# Editing a nanobody against a universal stress protein

The target is a universal stress protein from Pelotomaculum sp. PtaB.Bin104.

Target sequence: MYDKILVAFDNGNQSQKALDNAIKLARSLKSKISIVTSFNISDYTLSFGEVAVRKEIEDQTRSHIEEILKSAAEKVAQEGIEVNTEILYGTPGEAIAQYAKDKNVNLIVIGSNNRNAIGRMFLGSVSNYVVHHAQRPVLVIRE

Starting nanobody, numbered sequentially along the chain: QVQLVESGGGLVQPGRSLRLSCAASGYTGNPAYVAWYRQAPGKQRELVASIIGENFERYADSVKGRFTISRDNGKNTVYLQMNSLKPEDTAVYYCNVGSESYWGQGTQVTVSS

Backbone model:
């Protein structure tokens, strides 16, 4: 039934628990996992006025997140589960919901904790948006 | 003008802990990328830990499991919790927001047996 499970991941405590729950489900259901993060660097703006400085920060940010997603994917792969990772840009909740639709995801697993925020302004808003607007089943992990 | 002020350094014995703080001022917004570097006498500055947002932490191999970077969004402050300190951790510690143009004065950490 749930062949493709998407985990919305921000490396926070609740998204770690969401990943752990998704691993348990995927083992039982023989599902694949997509680990997806959305990061909007414009929410973390510093007005340095230098184009080169901004690009350096953006490149470091992307490389940094890619390493963390790789580590999370290795955890999934160690359980014998097929896994891929994706960094989405733009409005986080919309990007996640659209990705789930585009990839025909069967279940979205997401945390509800304020600590899964990439940026203060998006605390809780991402999970709230996904629950209300995703056209796929959503499992919200609470603690 | 951007200013970074590190604090919390000191002289401690091996195995003890210190918590460093970085206060930033002179700019608008929250920095996406914040990092701690250290520089021992006669050596080049090296990355110790970095964080993107609140949750995307990265550590140098030499400090993994001992050091924890964190931030307090409400206070625009970044911390480095340093546990199980070793003599090789002796250095001046600096915070940075992703630009070579802006460095603070640093804070001295000395771990002496």
């Amino acid at each position: 039934m749930y062949d493709k499970i998407l985990v919305a991941f921000d490396n926070g405590n609740q998204s770690q628990k969401a990943l752990d729950n998704a691993i348990k489900l995927a083992r039982s259901l023989k599902s694949k996992i997509s680990i997806v993060t959305s990061f909007n660097i414009s929410d973390y703006t510093l007005s340095f006025g230098e184009v080169a400085v901004r690009k350096e920060i953006e490149d470091q940010t992307r490389s940094h997140i890619e390493e963390i997603l790789k580590s999370a994917a290795e955890k999934v792969a160690q359980e014998g589960i097929e896994v891929n990772t994706e960094i989405l840009y733009g409005t986080p909740g919309e990007a996640i919901a659209q990705y789930a639709k585009d990839k025909n995801v069967n279940l979205i697993v997401i945390g509800s904790n304020n600590r899964n925020a990439i940026g203060r302004m998006f605390l809780g808003s991402v999970s709230n948006y996904v629950v209300h607007h995703a056209q796929r089943p959503v499992l919200v992990i609470r603690e | 003008q951007v200013q970074l002020v590190e604090s919390g350094g000191g002289l401690v014995q091996p195995g003890r802990s210190l918590r460093l703080s970085c206060a930033a001022s002179g700019y608008t917004g929250n920095p996406a990328y914040v990092a701690w570097y250290r520089q021992a006498p006669g050596k080049q500055r090296e990355l110790v830990a970095s964080i993107i947002g609140e949750n995307f932490e990265r550590y140098a191999d030499s400090v993994k499991g001992r050091f924890t970077i964190s931030r307090d969004n409400g206070k625009n402050t970044v911390y480095l919790q340093m546990n199980s300190l070793k003599p090789e951790d002796t250095a001046v510690y600096y915070c940075n927001v992703g630009s070579e143009s802006y460095w603070g004065q640093g804070t001295q950490v000395t771990v002496s047996s």

All structures and binding outcomes here are computed, not measured.

## Mutant 1

What does p.Tyr27Met + p.Phe56Gln do to the nanobody? It yields a poorer predicted binder than the start. The edits remove aromatic rings from the CDR1 and CDR2 binding loops, but neither design is placed reliably on the target, so contacts cannot explain the result.

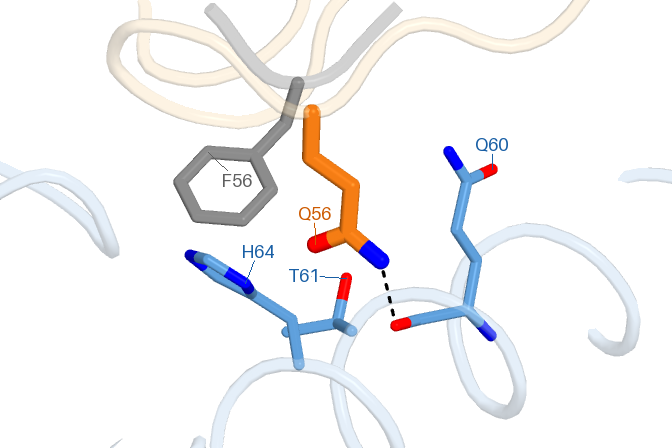
The p.Phe56Gln edit with target Gln60, Thr61 and His64, the old binder overlaid on the new pose (old side chain gray, new orange, target residues blue). Each close-up shows one of several predicted models, with close polar atoms joined by dashes; the discussion ignores those that don't recur across predictions.

## Mutant 2

How does p.Ala32Ile in CDR1 fare? This mutant is a poorer predicted binder than the start. A methyl group becomes a bulky, branched hydrocarbon, and the binding position remains uncertain.

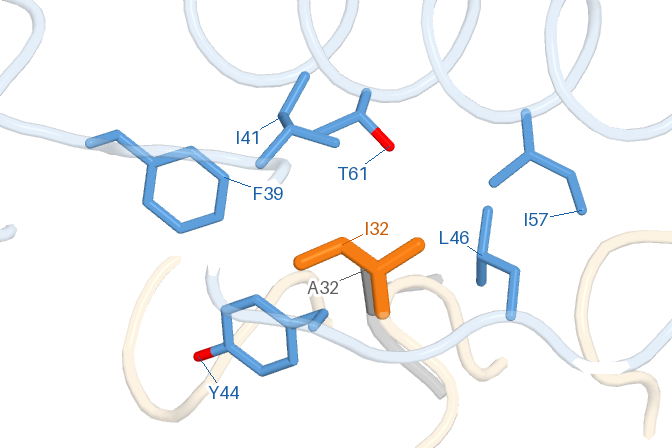
The p.Ala32Ile edit with target residues including Phe39, Tyr44 and Ile57.

## Mutant 3

What about p.Ala32Asn? It too is a poorer predicted binder, with no dependable pose. Polar and nonpolar replacements both lose to alanine, which suggests that space here is limited.

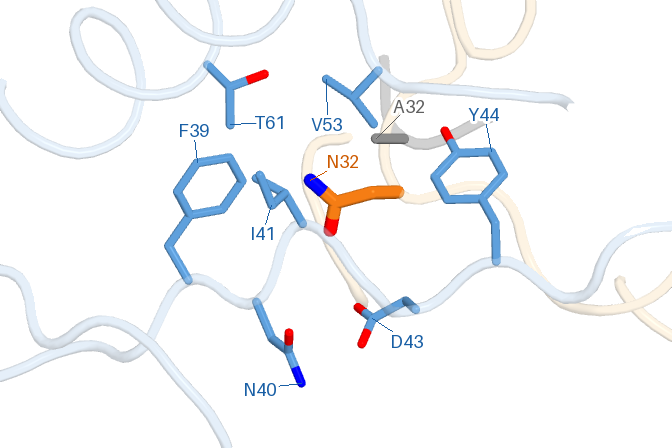
The p.Ala32Asn edit with target residues including Phe39, Asn40 and Tyr44.

## Mutant 4

What follows from p.Tyr27Val + p.Phe56Pro? The result is a poorer predicted binder than the start. Both rings go, and proline restricts the CDR2 backbone, but the pose is unresolved and neither edit can be singled out.

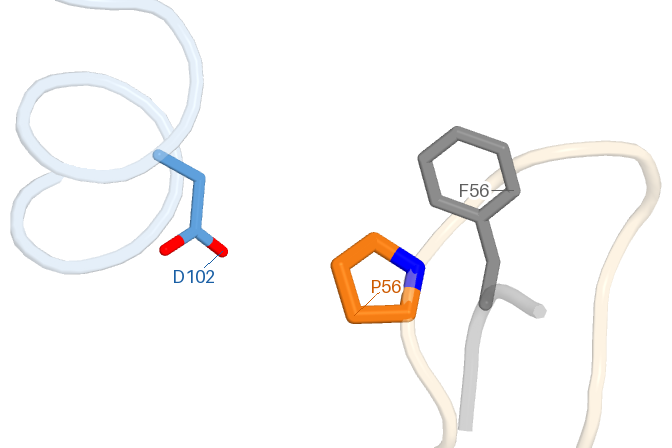
The p.Phe56Pro edit with target Asp102, the old binder overlaid on the new pose.

## Mutant 5

How does p.Phe56Lys compare with the start? It makes a poorer predicted binder. A flexible, positive chain replaces a flat hydrophobic ring in CDR2, with no trustworthy contacts to interpret.

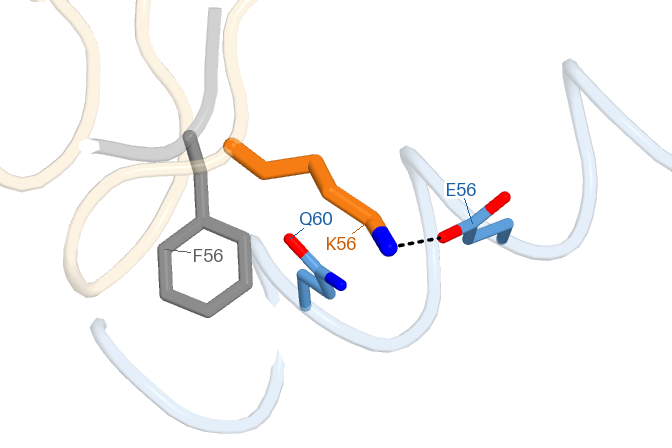
The p.Phe56Lys edit with target Glu56 and Gln60, the old binder overlaid on the new pose.

## Mutant 6

What happens with p.Ser50His in CDR2? The nanobody becomes a poorer predicted binder. Histidine needs much more room than serine, though the uncertain placement leaves crowding a guess.

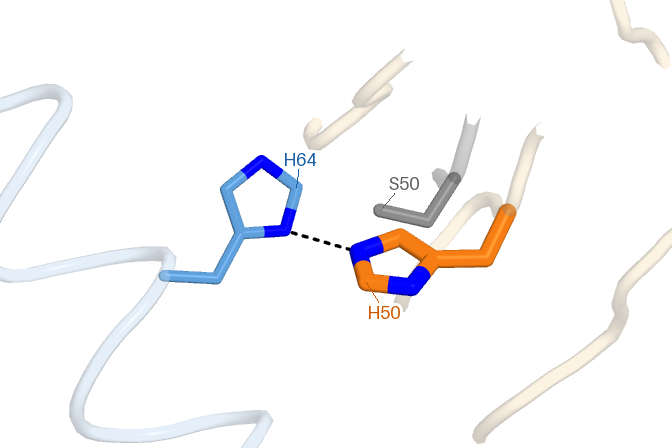
The p.Ser50His edit with target His64.

## Mutant 7

Where does p.Phe56Asn leave the design? It is a poorer predicted binder, again without a settled pose. Every mutant lacking the binder's Phe56 has lost ground, hinting that its ring is useful. The start remains the best design so far.

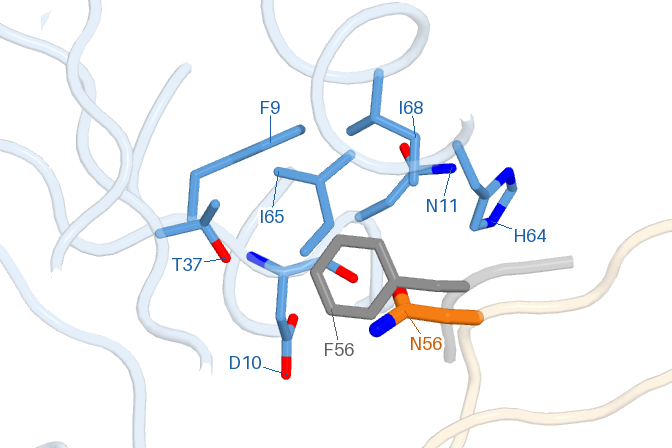
The p.Phe56Asn edit with target residues including Asp10, Asn11, Ile65 and Ile68.

## Mutant 8

What is the effect of p.Asn30Arg + p.Arg58Lys? The pair gives a better predicted binder and becomes the best design so far. A credible pose now emerges. In CDR1, Arg30 rests against target Tyr44, an aromatic surface suited to arginine's long chain and flat tip. In CDR2, Lys58 keeps the positive charge and forms a salt bridge with target Glu67. Either edit, or both, could account for the gain.

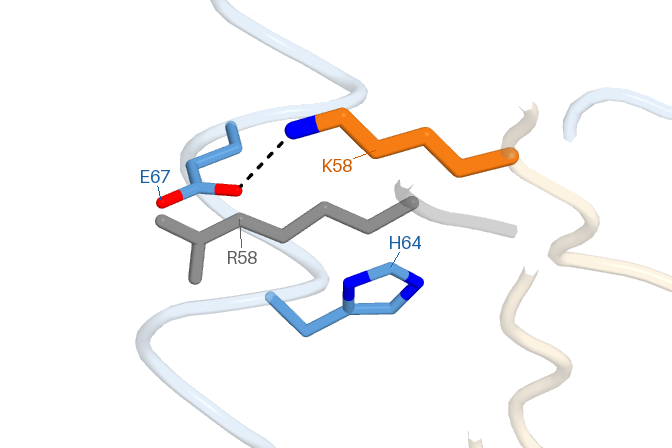
The p.Arg58Lys edit with target His64 and Glu67.

## Mutant 9

How does p.Ser99Gly in CDR3 turn out? It is a poorer predicted binder than mutant 8. The binder's Ser99 donates or accepts a hydrogen bond at target Glu56 and packs against target Ile57, both on a helix. With glycine, the pose becomes uncertain. Having no side chain may cost that packing and loosen the loop.

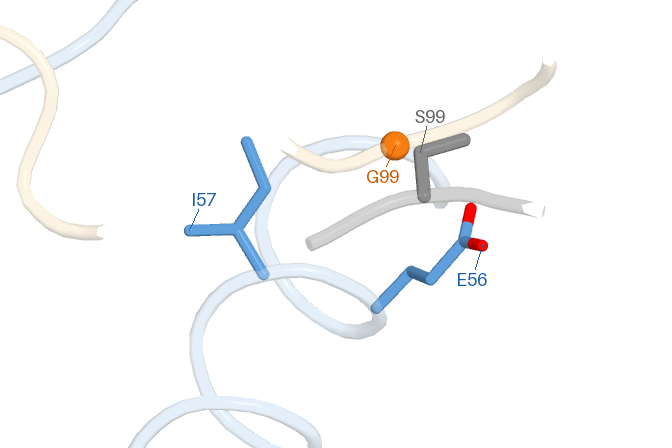
The p.Ser99Gly edit with target Glu56 and Ile57.

## Mutant 10

What does p.Asn55Ser + p.Ser101Thr bring? It produces a better predicted binder than mutant 8, and both edits carry forward. In CDR2, Asn55 brushes target Asp10, Asn11 and Gly12, whereas the shorter Ser55 brushes only Asp10. In CDR3, Thr101 grazes target Glu56, just as serine does. These faint contacts do not explain the improvement.

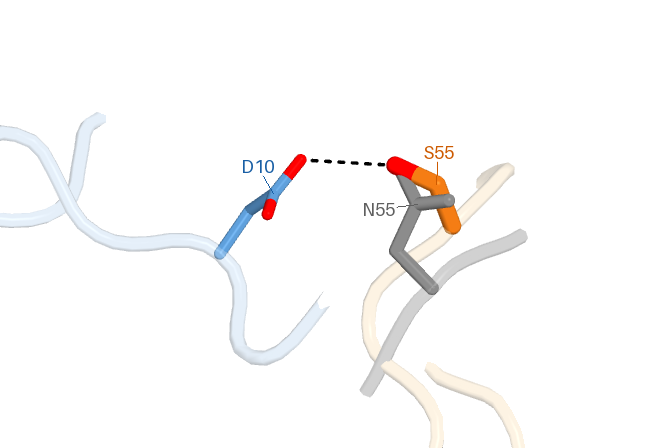
The p.Asn55Ser edit with target Asp10.

## Mutant 11

How does CDR1 respond to p.Thr28Leu? This is a much poorer predicted binder than mutant 10. The binder's Thr28 shares a backbone-to-backbone hydrogen bond with target Ser47, while the mutant has no reliable pose. Leucine has the same backbone groups, so its larger, nonpolar side chain may act indirectly by disturbing the loop's fit.

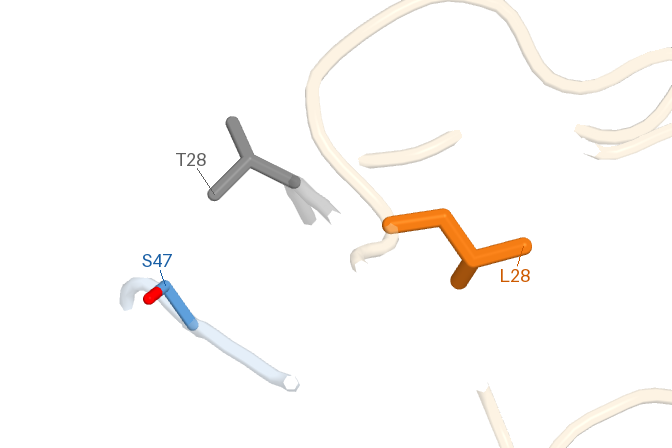
The p.Thr28Leu edit with target Ser47, the mutant overlaid on the earlier design's pose.

## Mutant 12

And p.Thr28Ile + p.Gly53Leu? Together they make a much poorer predicted binder than mutant 10, and the pose again becomes doubtful. Before the edits, Thr28 has its backbone bond to target Ser47, and Gly53 in CDR2 lightly touches target Phe39 and Tyr44. Isoleucine may unsettle CDR1, or leucine may crowd those rings; the effects cannot be separated.

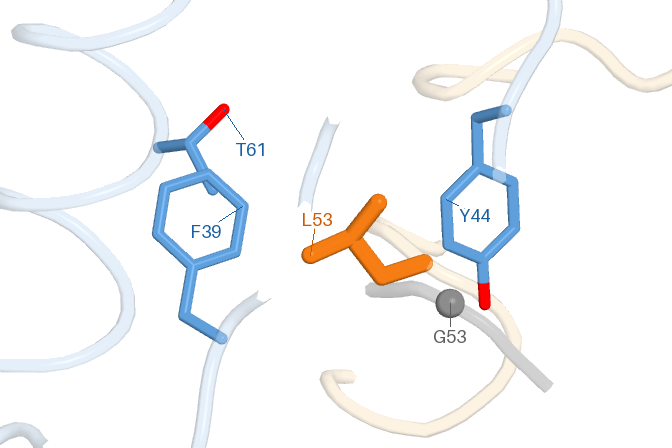
The p.Gly53Leu edit with target Phe39, Tyr44 and Thr61.

## Mutant 13

What comes of p.Ile52Val in CDR2? The mutant is a much better predicted binder than mutant 10 and becomes the best design so far. Ile52 packs against target Phe39, His64 and Ile65. Valine, one carbon smaller but still branched and hydrophobic, keeps these partners and adds target Thr61.

The change spreads. The binder's Ser50 gains a hydrogen bond to target His64, its Ser55 gains one to the backbone of target Asp10, and its Tyr33 shifts its packing from target Thr61 to Gln60. Meanwhile, the binder's Tyr27 leaves target Leu46, and its Thr28 loses the bond to target Ser47, which is evidently not essential. The smaller side chain probably lets CDR2 seat more closely.

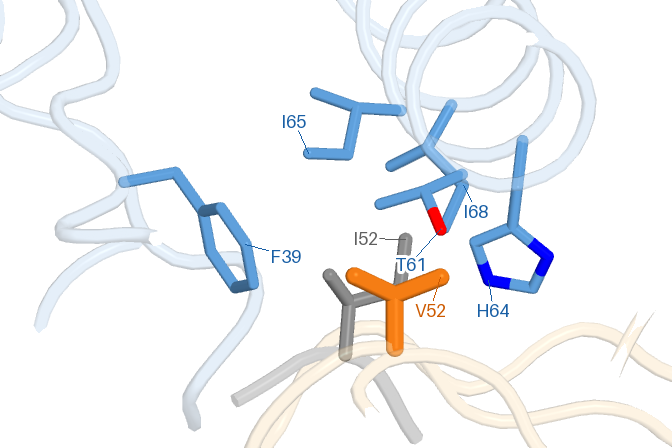
The p.Ile52Val edit with target Phe39, Thr61, His64, Ile65 and Ile68.

## Mutant 14

How does p.Glu57Thr in CDR2 compare? It is about as good a predicted binder as mutant 13, which stays in place. The backbone of Glu57 hydrogen-bonds to target Asn11, whereas Thr57 only skims target Asn11, His64 and Ile68. Elsewhere, the binder's Tyr102 gains packing on target Phe48, perhaps offsetting the lost bond. The negative charge seems dispensable.

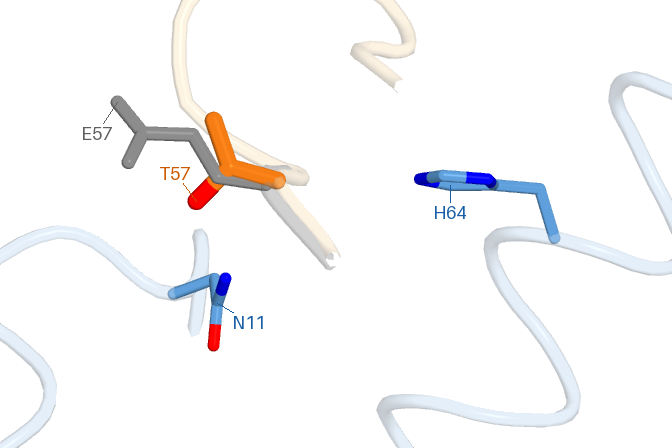
The p.Glu57Thr edit with target Asn11 and His64.

## Mutant 15

What does p.Ser99Ala change? It leaves an essentially equal predicted binder and is not kept. Alanine loses serine's hydrogen bond to target Glu56 but still packs against target Ile57. The binder's Glu100 also comes near the like charge of target Glu56. Set beside the glycine result on an earlier design, this suggests that a small side chain touching Ile57 matters more than the hydroxyl.

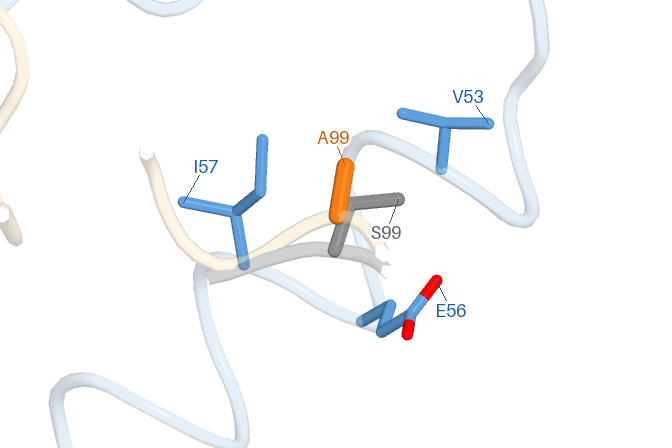
The p.Ser99Ala edit with target Val53, Glu56 and Ile57.

## Mutant 16

What is the result of p.Glu54Asp + p.Gly98Leu? It is a poorer predicted binder than mutant 13. In CDR2, Asp54 retains glutamate's hydrogen bond to target Tyr44. In CDR3, Gly98 only grazes target Glu56, Ile57 and Gln60, while Leu98 packs against the latter two. However, the binder's Ser99 loses its packing on target Ile57, and its Glu100 loses a backbone hydrogen bond to target Glu56. Leucine may displace its neighbors, although neither edit is tested alone.

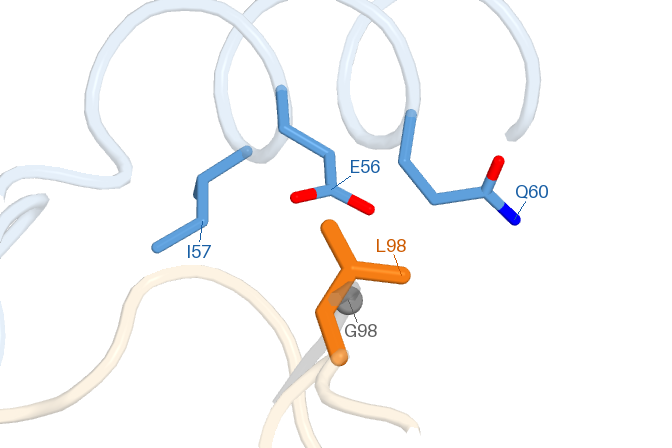
The p.Gly98Leu edit with target Glu56, Ile57 and Gln60.

## The best design overall

Mutant 13 carries p.Asn30Arg + p.Ile52Val + p.Asn55Ser + p.Arg58Lys + p.Ser101Thr. It is a much better predicted binder than the start, with a confidently modelled interface.

Its sequence: QVQLVESGGGLVQPGRSLRLSCAASGYTGRPAYVAWYRQAPGKQRELVASIVGESFEKYADSVKGRFTISRDNGKNTVYLQMNSLKPEDTAVYYCNVGSETYWGQGTQVTVSS

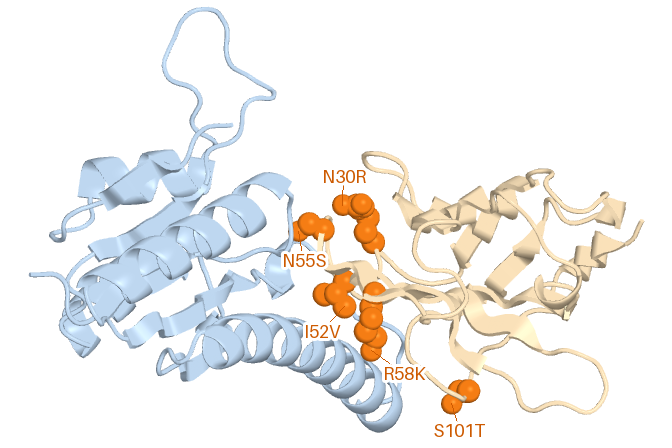
The whole final complex, with the target pale blue, the binder pale orange and side chains that differ from the start as orange spheres.

## What this target wants from a binder

The predictions favor a closely fitted, hydrophobic CDR2. Binder position 52 prefers valine to isoleucine against target Phe39, Thr61, His64 and Ile65. Position 56 favors phenylalanine, which packs against target Asp10, Asn11, Thr37, Ile65 and Ile68. Polar binder residues surround them: Ser50 bonds to target His64, Glu54 to target Tyr44 and Ser55 to the backbone of target Asp10, while the positive Lys58 pairs with target Glu67.

In CDR1, the modelled fit favors a small Ala32 against target Phe39 and Tyr44, with the long Arg30 also lying on Tyr44. The binder's Tyr33 meets target Gln60 and His64, and its Tyr27, Val2 and Val97 cover target Phe48, though these contacts are not tested singly. In CDR3, position 99 accepts serine or alanine against target Ile57.

The predictions argue against removing the binder's Phe56 ring, enlarging its positions 32 or 50, placing a large hydrophobic residue at 28, or using glycine at 99. Leucine at 53 or 98 is also suspect, but only on the evidence of paired edits.